# Mutating a nanobody against a Chitinophaga DUF3592 protein

The target is a DUF3592 domain-containing protein from Chitinophaga.

Target sequence: MNNQTANILHRINRSLPYLFFGALICMGIGYWIMQYRLKQHYVLTVGTVLEYNINSRGPGGTVKYAYKVKGKLYYSSNPYPEIHRSGKDSIVGKQFPVAYDTADVDNSRILITTKRFKEFSIPFPDSLLWIEDYETDW

Starting nanobody, numbered sequentially along the chain: QVQLQESGGGLVQAGGSLRLSCAVSGITVSSNNMYWYRQAPGKQRELVAIILTDGDGLYADSAKGRFTISRDNTKNTVYLQMDNLKPEDTAVYYCNADLGGTNYWGQGTQVTVSS

Folding the sequences together gives this model.
């Protein structure tokens, strides 16, 4: 390995941690912007829960769901630490509101718990009061 | 009285296909969401597919691209077409309907996929 090659490899190796952390920060900023846009300009549709994948470590799980916009199906997932694992069989196959961004239809959130309805300033529907039996203080 | 009866299970080699049927009485399959679940020995029951009242099929990740849910309204029957079967698809498959919080289940049909 000549001196030029060794110097290039050393410089690449020294900068790798900074490039990795920079990429994480950009992804976090992008995620926050998407959440902000969604909460400002959303439309509601109906979504169906397909899976609740319980976290192997930590509370709750991940909700996988499907929804329709203008006749086309979309699939997405949201983390739900505040749904106790005992709620899995109760929420799978059930329908809930989905908020989506008309400018980016893949940017969506399913609204299941009182916490999530409150985040969108939407009154919690009486038909979903049974969810409170499974909602934790997370 | 609502009754669900599954059929069409059996033994098949990996890569093969099966078509499950769920004959339904007491309710109309076109007026209710209809479900297929499965349960392998020692595992929790899991959702496989849903057919909505509008006729759209929804699928769990394990089923997407390989399984197709459908119905025949004149026979009041729901189907699950299973293609490219894998040994991990081995389970008892159940037809299900949920009417206002009341769940109706068939007795199940065994699907066994050999390698």
């Amino acid at each position: 390995m000549n001196n030029q090659t060794a110097n290039i490899l050393h410089r690449i190796n020294r900068s790798l941690p900074y490039l990795f952390f920079g990429a994480l920060i950009c992804m976090g900023i992008g995620y926050w912007i998407m959440q902000y846009r969604l909460k400002q300009h959303y439309v509601l549709t109906v979504g169906t829960v397909l899976e609740y994948n319980i976290n192997s470590r930590g509370p709750g799980g991940t909700v996988k769901y499907a929804y329709k916009v203008k006749g086309k199906l979309y699939y997405s997932s949201n983390p739900y630490p505040e749904i106790h694992r005992s709620g899995k069989d109760s929420i799978v196959g059930k329908q809930f509101p989905v908020a989506y961004d008309t400018a980016d239809v893949d940017n969506s959130r399913i609204l299941i718990t009182t916490k999530r309805f409150k985040e969108f300033s939407i009154p919690f529907p009486d038909s979903l009061l049974w969810i409170e039996d499974y909602e934790t203080d997370w | 009285q609502v009754q669900l009866q599954e059929s069409g299970g059996g033994l098949v080699q990996a890569g093969g296909s099966l078509r499950l049927s769920c004959a339904v009485s007491g309710i109309t399959v076109s007026s209710n969401n209809m479900y297929w679940y499965r349960q392998a020995p020692g595992k929790q029951r899991e959702l496989v597919a849903i057919i909505l009242t509008d006729g759209d099929g929804l699928y769990a990740d394990s089923a997407k691209g390989r399984f197709t849910i459908s119905r025949d309204n004149t026979k009041n029957t729901v189907y699950l077409q299973m293609d490219n079967l894998k040994p991990e698809d081995t389970a008892v498959y159940y037809c299900n309907a949920d009417l206002g919080g009341t769940n109706y289940w068939g007795q199940g049909t065994q699907v066994t996929v050999s390698s």

Every verdict on binding here comes from assessing the interface in a predicted structure, so structures and outcomes alike are computed, not measured.

## Step 1: Asn33Arg

Is binding impaired by Asn33Arg? Not at all; it is predicted to be enhanced. In the binder's CDR1, Asn33 only grazes target Gln95. Arginine lies against that glutamine and hydrogen-bonds to it, so its longer reach probably explains the gain. This variant becomes the template, the design on which further mutations are made.

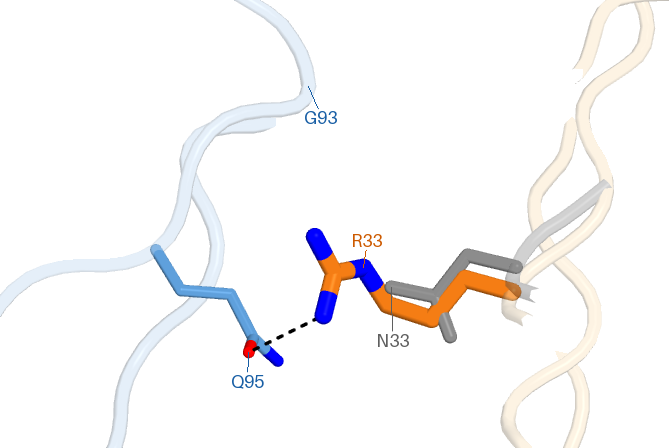
Asn33Arg near target Gly93 and Gln95, with the old side chain in gray, the new one in orange and target residues in blue. In every panel, a dashed line is a polar contact in that particular model; the text counts only contacts that most of the models share.

## Step 2: Tyr59Val and Asp98Gln

In what direction, if any, would Tyr59Val with Asp98Gln move binding? Sharply downward, by prediction, with no reliable placement of the binder. In the template, CDR2 Tyr59 brushes target Leu50 and Tyr75, while CDR3 Asp98 forms a salt bridge with target Lys94. Neutral glutamine cannot keep that charge pair, which is a plausible cost, though either mutation could be responsible.

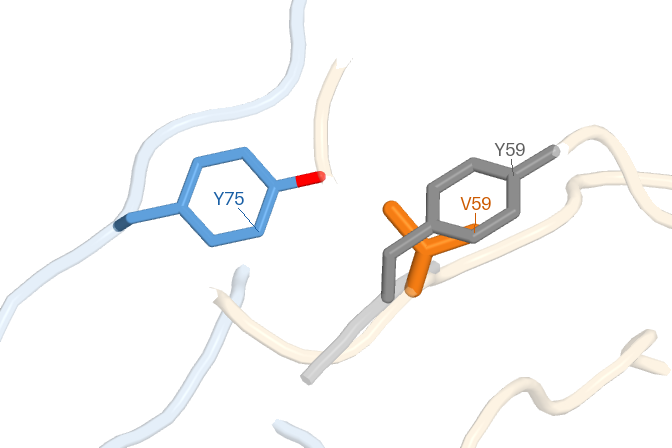
Tyr59Val beside target Tyr75.

## Step 3: Arg33Gln and Leu58Ile

Is the variant with Arg33Gln and Leu58Ile a stronger binder? No, it is modelled as a much weaker one. Gln33 keeps the hydrogen bond to target Gln95 but loses arginine's packing. In CDR2, Ile58 meets the same target residues as leucine: Thr48, Leu50, Ala66 and Leu73. Isoleucine branches closer to the backbone and may fit less comfortably, but the contacts do not explain so large a drop.

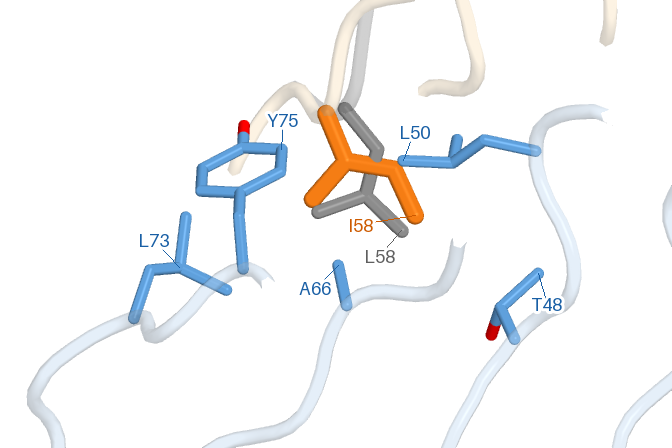
Leu58Ile among target Thr48, Leu50, Ala66, Leu73 and Tyr75.

## Step 4: Leu58Gln

How would you describe the impact of Leu58Gln on binding? Strongly negative, according to the prediction, which finds no convincing bound arrangement. This mutation isolates binder position 58, where leucine covers a largely nonpolar patch on the target's strands. A polar amide would probably shed water there without finding enough hydrogen bonds in return.

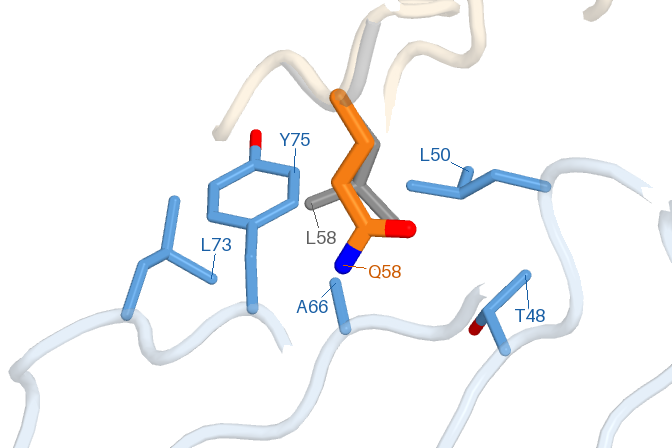
Leu58Gln, overlaid on the template's pose, with target Thr48, Leu50, Ala66 and Leu73.

## Step 5: Leu58Ser and Asp98Tyr

Should Leu58Ser with Asp98Tyr be considered a gain-of-binding variant? No, it is expected to lose heavily, and its position on the target is uncertain. Serine is small and polar where leucine covers the nonpolar patch, and tyrosine offers target Lys94 no negative charge. Both mutations may contribute.

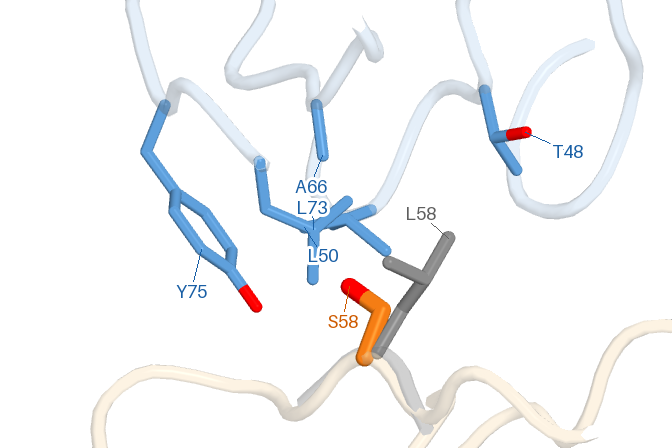
Leu58Ser, overlaid on the template's pose, with target Thr48, Leu50, Ala66 and Leu73.

## Step 6: Tyr59Asn and Asp98Thr

Is binding impaired by Tyr59Asn and Asp98Thr? Yes, severely in the prediction, and no dependable complex emerges. As in step 2, the binder gives up both the ring near target Tyr75 and the charge facing target Lys94. Small polar replacements do not rescue the pair, and the two effects remain entangled.

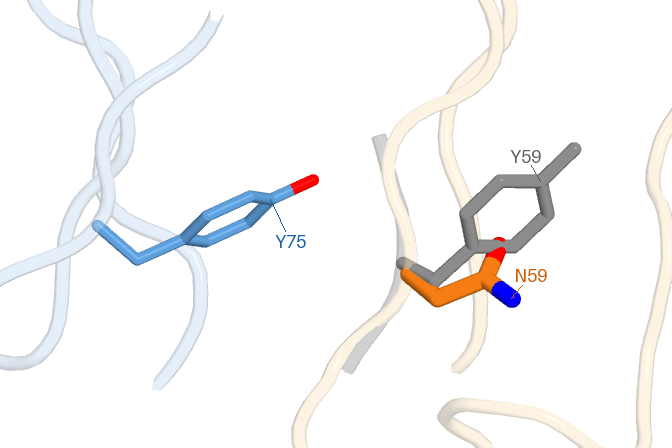
Tyr59Asn beside target Tyr75.

## Step 7: Arg33Asn and Leu58Val

Which way, if at all, would Arg33Asn with Leu58Val move binding? Downward, the model suggests. Asn33 returns to a glancing contact with target Gln95. The shorter Val58 still meets target Leu50, Ala66 and Leu73 but no longer reaches Thr48. Undoing step 1 could itself account for the decline, so valine's share is unclear.

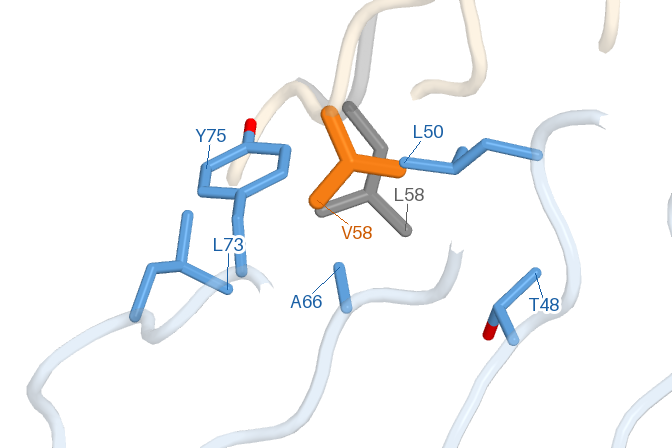
Leu58Val among target Thr48, Leu50, Ala66, Leu73 and Tyr75.

## Step 8: Asp98Gly

Is the Asp98Gly variant a stronger binder? No, it is predicted to be far weaker. The salt bridge to target Lys94 disappears, glycine makes no lasting contact, and the binder shifts on the target. This single mutation supports the importance of the charge pair, although glycine may also loosen CDR3.

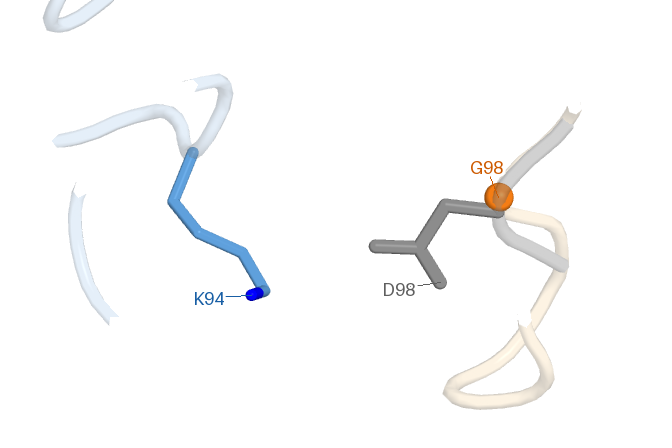
Asp98Gly beside target Lys94.

## Step 9: Ile50Leu and Leu99Ile

What impact would you expect Ile50Leu and Leu99Ile to have on binding? A positive one, going by the prediction. In CDR2, binder Ile50 only skims target Thr48, Leu50 and Gly93, whereas leucine settles against Thr48. CDR3 position 99 has no consistent target contact before or after. Closer packing at position 50 is the visible explanation, but an indirect effect of Ile99 remains possible. Both mutations join Arg33 in the template.

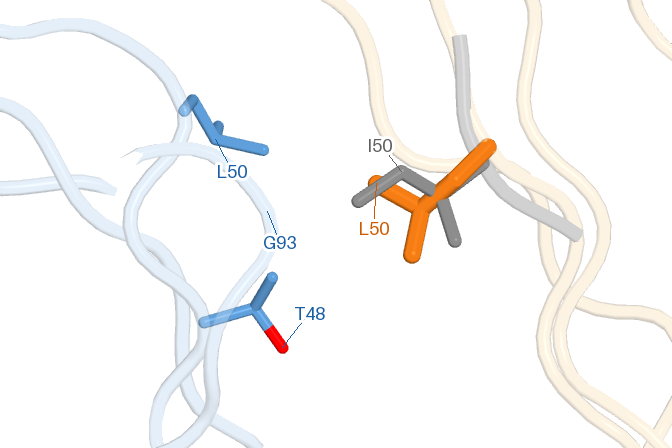
Binder Ile50Leu near target Thr48, Leu50 and Gly93.

## Step 10: Leu50His and Tyr59Val

Does Leu50His with Tyr59Val count as a gain-of-binding variant? No, computed binding falls steeply, leaving no trustworthy pose. Histidine puts a polar ring where the binder's leucine rests on target Thr48, and valine removes the aromatic ring near target Tyr75. Tyr59Val has now fared badly with two different partners, which casts suspicion on it without isolating it.

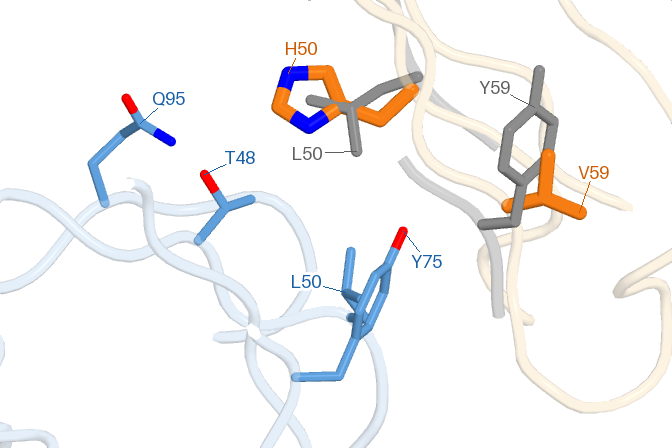
Binder Leu50His and Tyr59Val, overlaid on the template's pose, with target Thr48, Leu50, Tyr75 and Gln95.

## Step 11: Tyr35Ser and Tyr59Gly

Do Tyr35Ser and Tyr59Gly impair binding? Yes, greatly in the model, which cannot place the binder with confidence. In the template, CDR1 Tyr35 lies against target Gly93 and hydrogen-bonds to its backbone. Serine is probably too short to do the same, while glycine at position 59 may make the binder's strand less stable. The result cannot tell us which change matters.

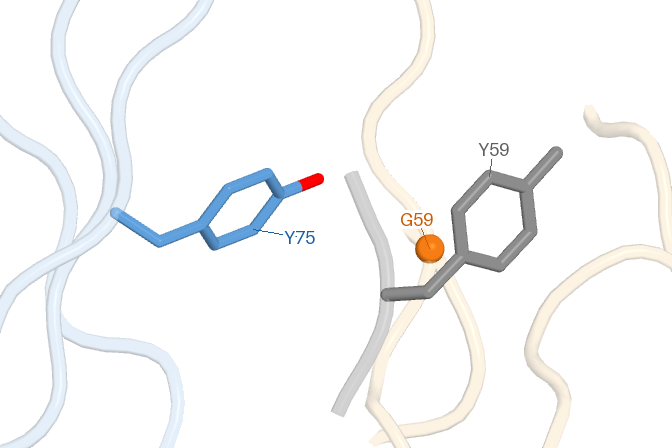
Tyr59Gly beside target Tyr75.

## Step 12: Tyr35Arg and Leu58Thr

In what direction, if any, would Tyr35Arg with Leu58Thr move binding? Far downward, as computed, with no well-defined complex. Arginine brings a charge to the position facing target Gly93, and threonine brings a hydroxyl to the nonpolar patch. The latter echoes Leu58Gln, though arginine may add its own penalty.

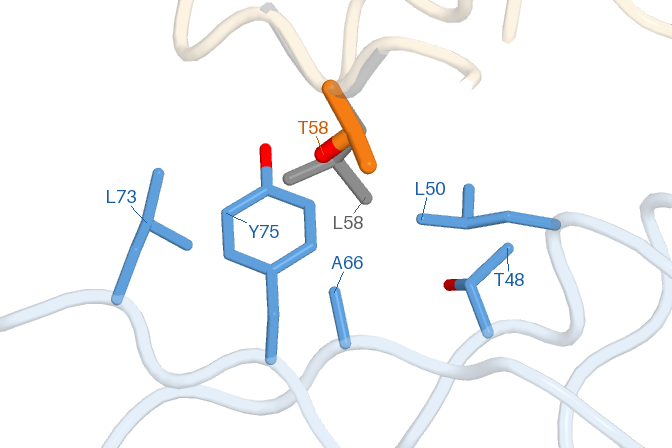
Leu58Thr, overlaid on the template's pose, with target Thr48, Leu50, Ala66 and Leu73.

## Step 13: Tyr35Asn and Leu50Asn

Do Tyr35Asn and Leu50Asn make a stronger binder? No, the prediction is a much weaker one whose docking is unresolved. Small amides replace the side chains that rest on target Gly93 and Thr48. Losing so much nonpolar surface at once may be the cause, but neither mutation is tested alone.

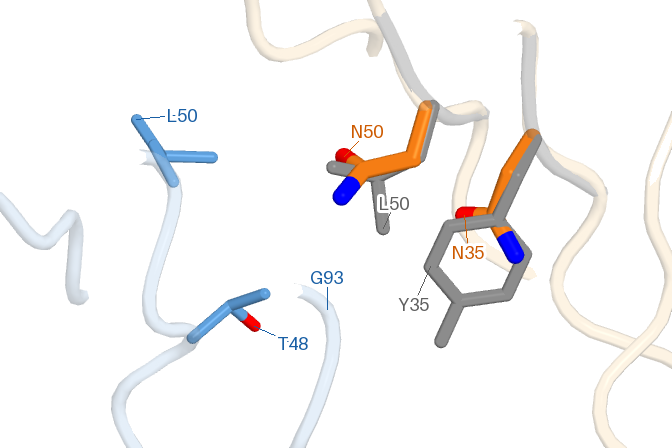
Binder Tyr35Asn and Leu50Asn, overlaid on the template's pose, with target Thr48, Leu50 and Gly93.

## Step 14: Asp56Gln

How would you describe the impact of Asp56Gln on binding? Very negative, the prediction indicates. CDR2 Asp56 forms a salt bridge with target Lys68, whereas glutamine makes only faint contact with target Lys68 and Leu73. Binder Asp54 also pairs with that lysine in the template, but one acidic partner apparently cannot stand in for two.

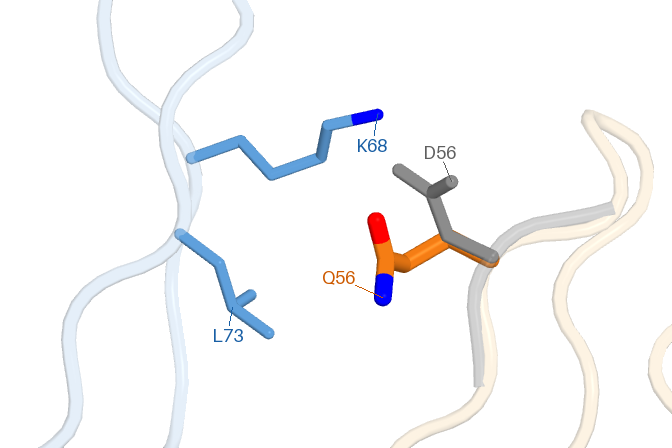
Asp56Gln near target Lys68 and Leu73.

## Step 15: Arg33Asn and Tyr35Thr

Should Arg33Asn with Tyr35Thr be considered a gain-of-binding variant? Yes, it is predicted to gain binding, and both mutations enter the template. Yet Asn33 gives up the hydrogen bond and packing with target Gln95, Thr35 has no persistent target contact, and binder Leu50 no longer rests on target Thr48.

These losses do not explain the gain. The resulting complex does have two hydrogen bonds not seen at the start, from binder Tyr37 to the backbone of target Val92 and from the backbone of binder Tyr59 to target Tyr75. Smaller CDR1 side chains may let the binder seat differently, but that is conjecture.

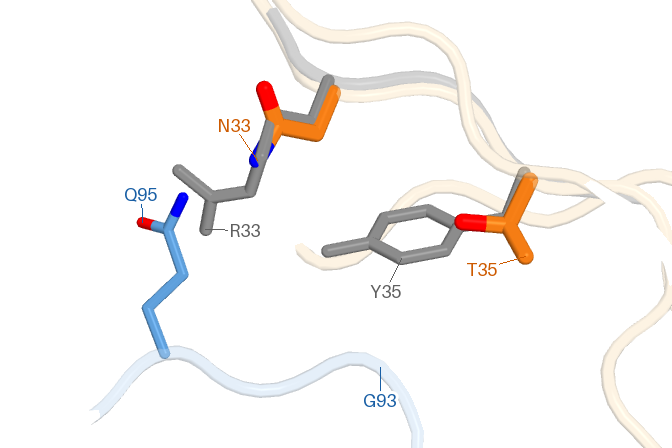
Arg33Asn and Tyr35Thr near target Gly93 and Gln95.

## The resulting design and what the target wants

The best design is the template from step 15. It differs from the start by Tyr35Thr, Ile50Leu and Leu99Ile, has a confidently modelled interface, and is predicted to bind far better.

Final sequence: QVQLQESGGGLVQAGGSLRLSCAVSGITVSSNNMTWYRQAPGKQRELVALILTDGDGLYADSAKGRFTISRDNTKNTVYLQMDNLKPEDTAVYYCNADIGGTNYWGQGTQVTVSS

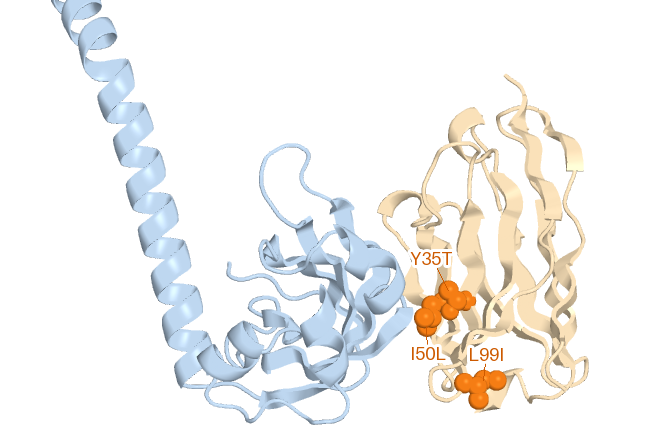
The final complex, with the target in pale blue, the binder in pale orange and side chains that differ from the start as orange spheres.

The predictions favor a nonpolar contact supported by charge pairs. Binder position 58 does best with leucine, covering target Thr48, Leu50, Ala66 and Leu73. Acidic side chains suit the target's lysines: binder Asp54 and Asp56 face Lys68, and binder Asp98 faces Lys94. Single mutations support the choices at positions 56, 58 and 98.

The binder's framework supplies further contacts, untested here. Its Gln44 hydrogen-bonds to target Lys88, its Leu47 rests on target Leu50 and Val92, its Ala60 meets target Glu51, its Asp61 pairs with target Lys64, and its own Lys64 lies against target Tyr75.

On the less direct evidence of paired mutations, the predictions favor Leu50 with Ile99, Asn33 with Thr35, and keeping Tyr59 in the binder; strong CDR1 contacts at positions 33 and 35 appear dispensable. Most clearly, they argue against placing a polar side chain at position 58 or removing the negative charge at position 56 or 98.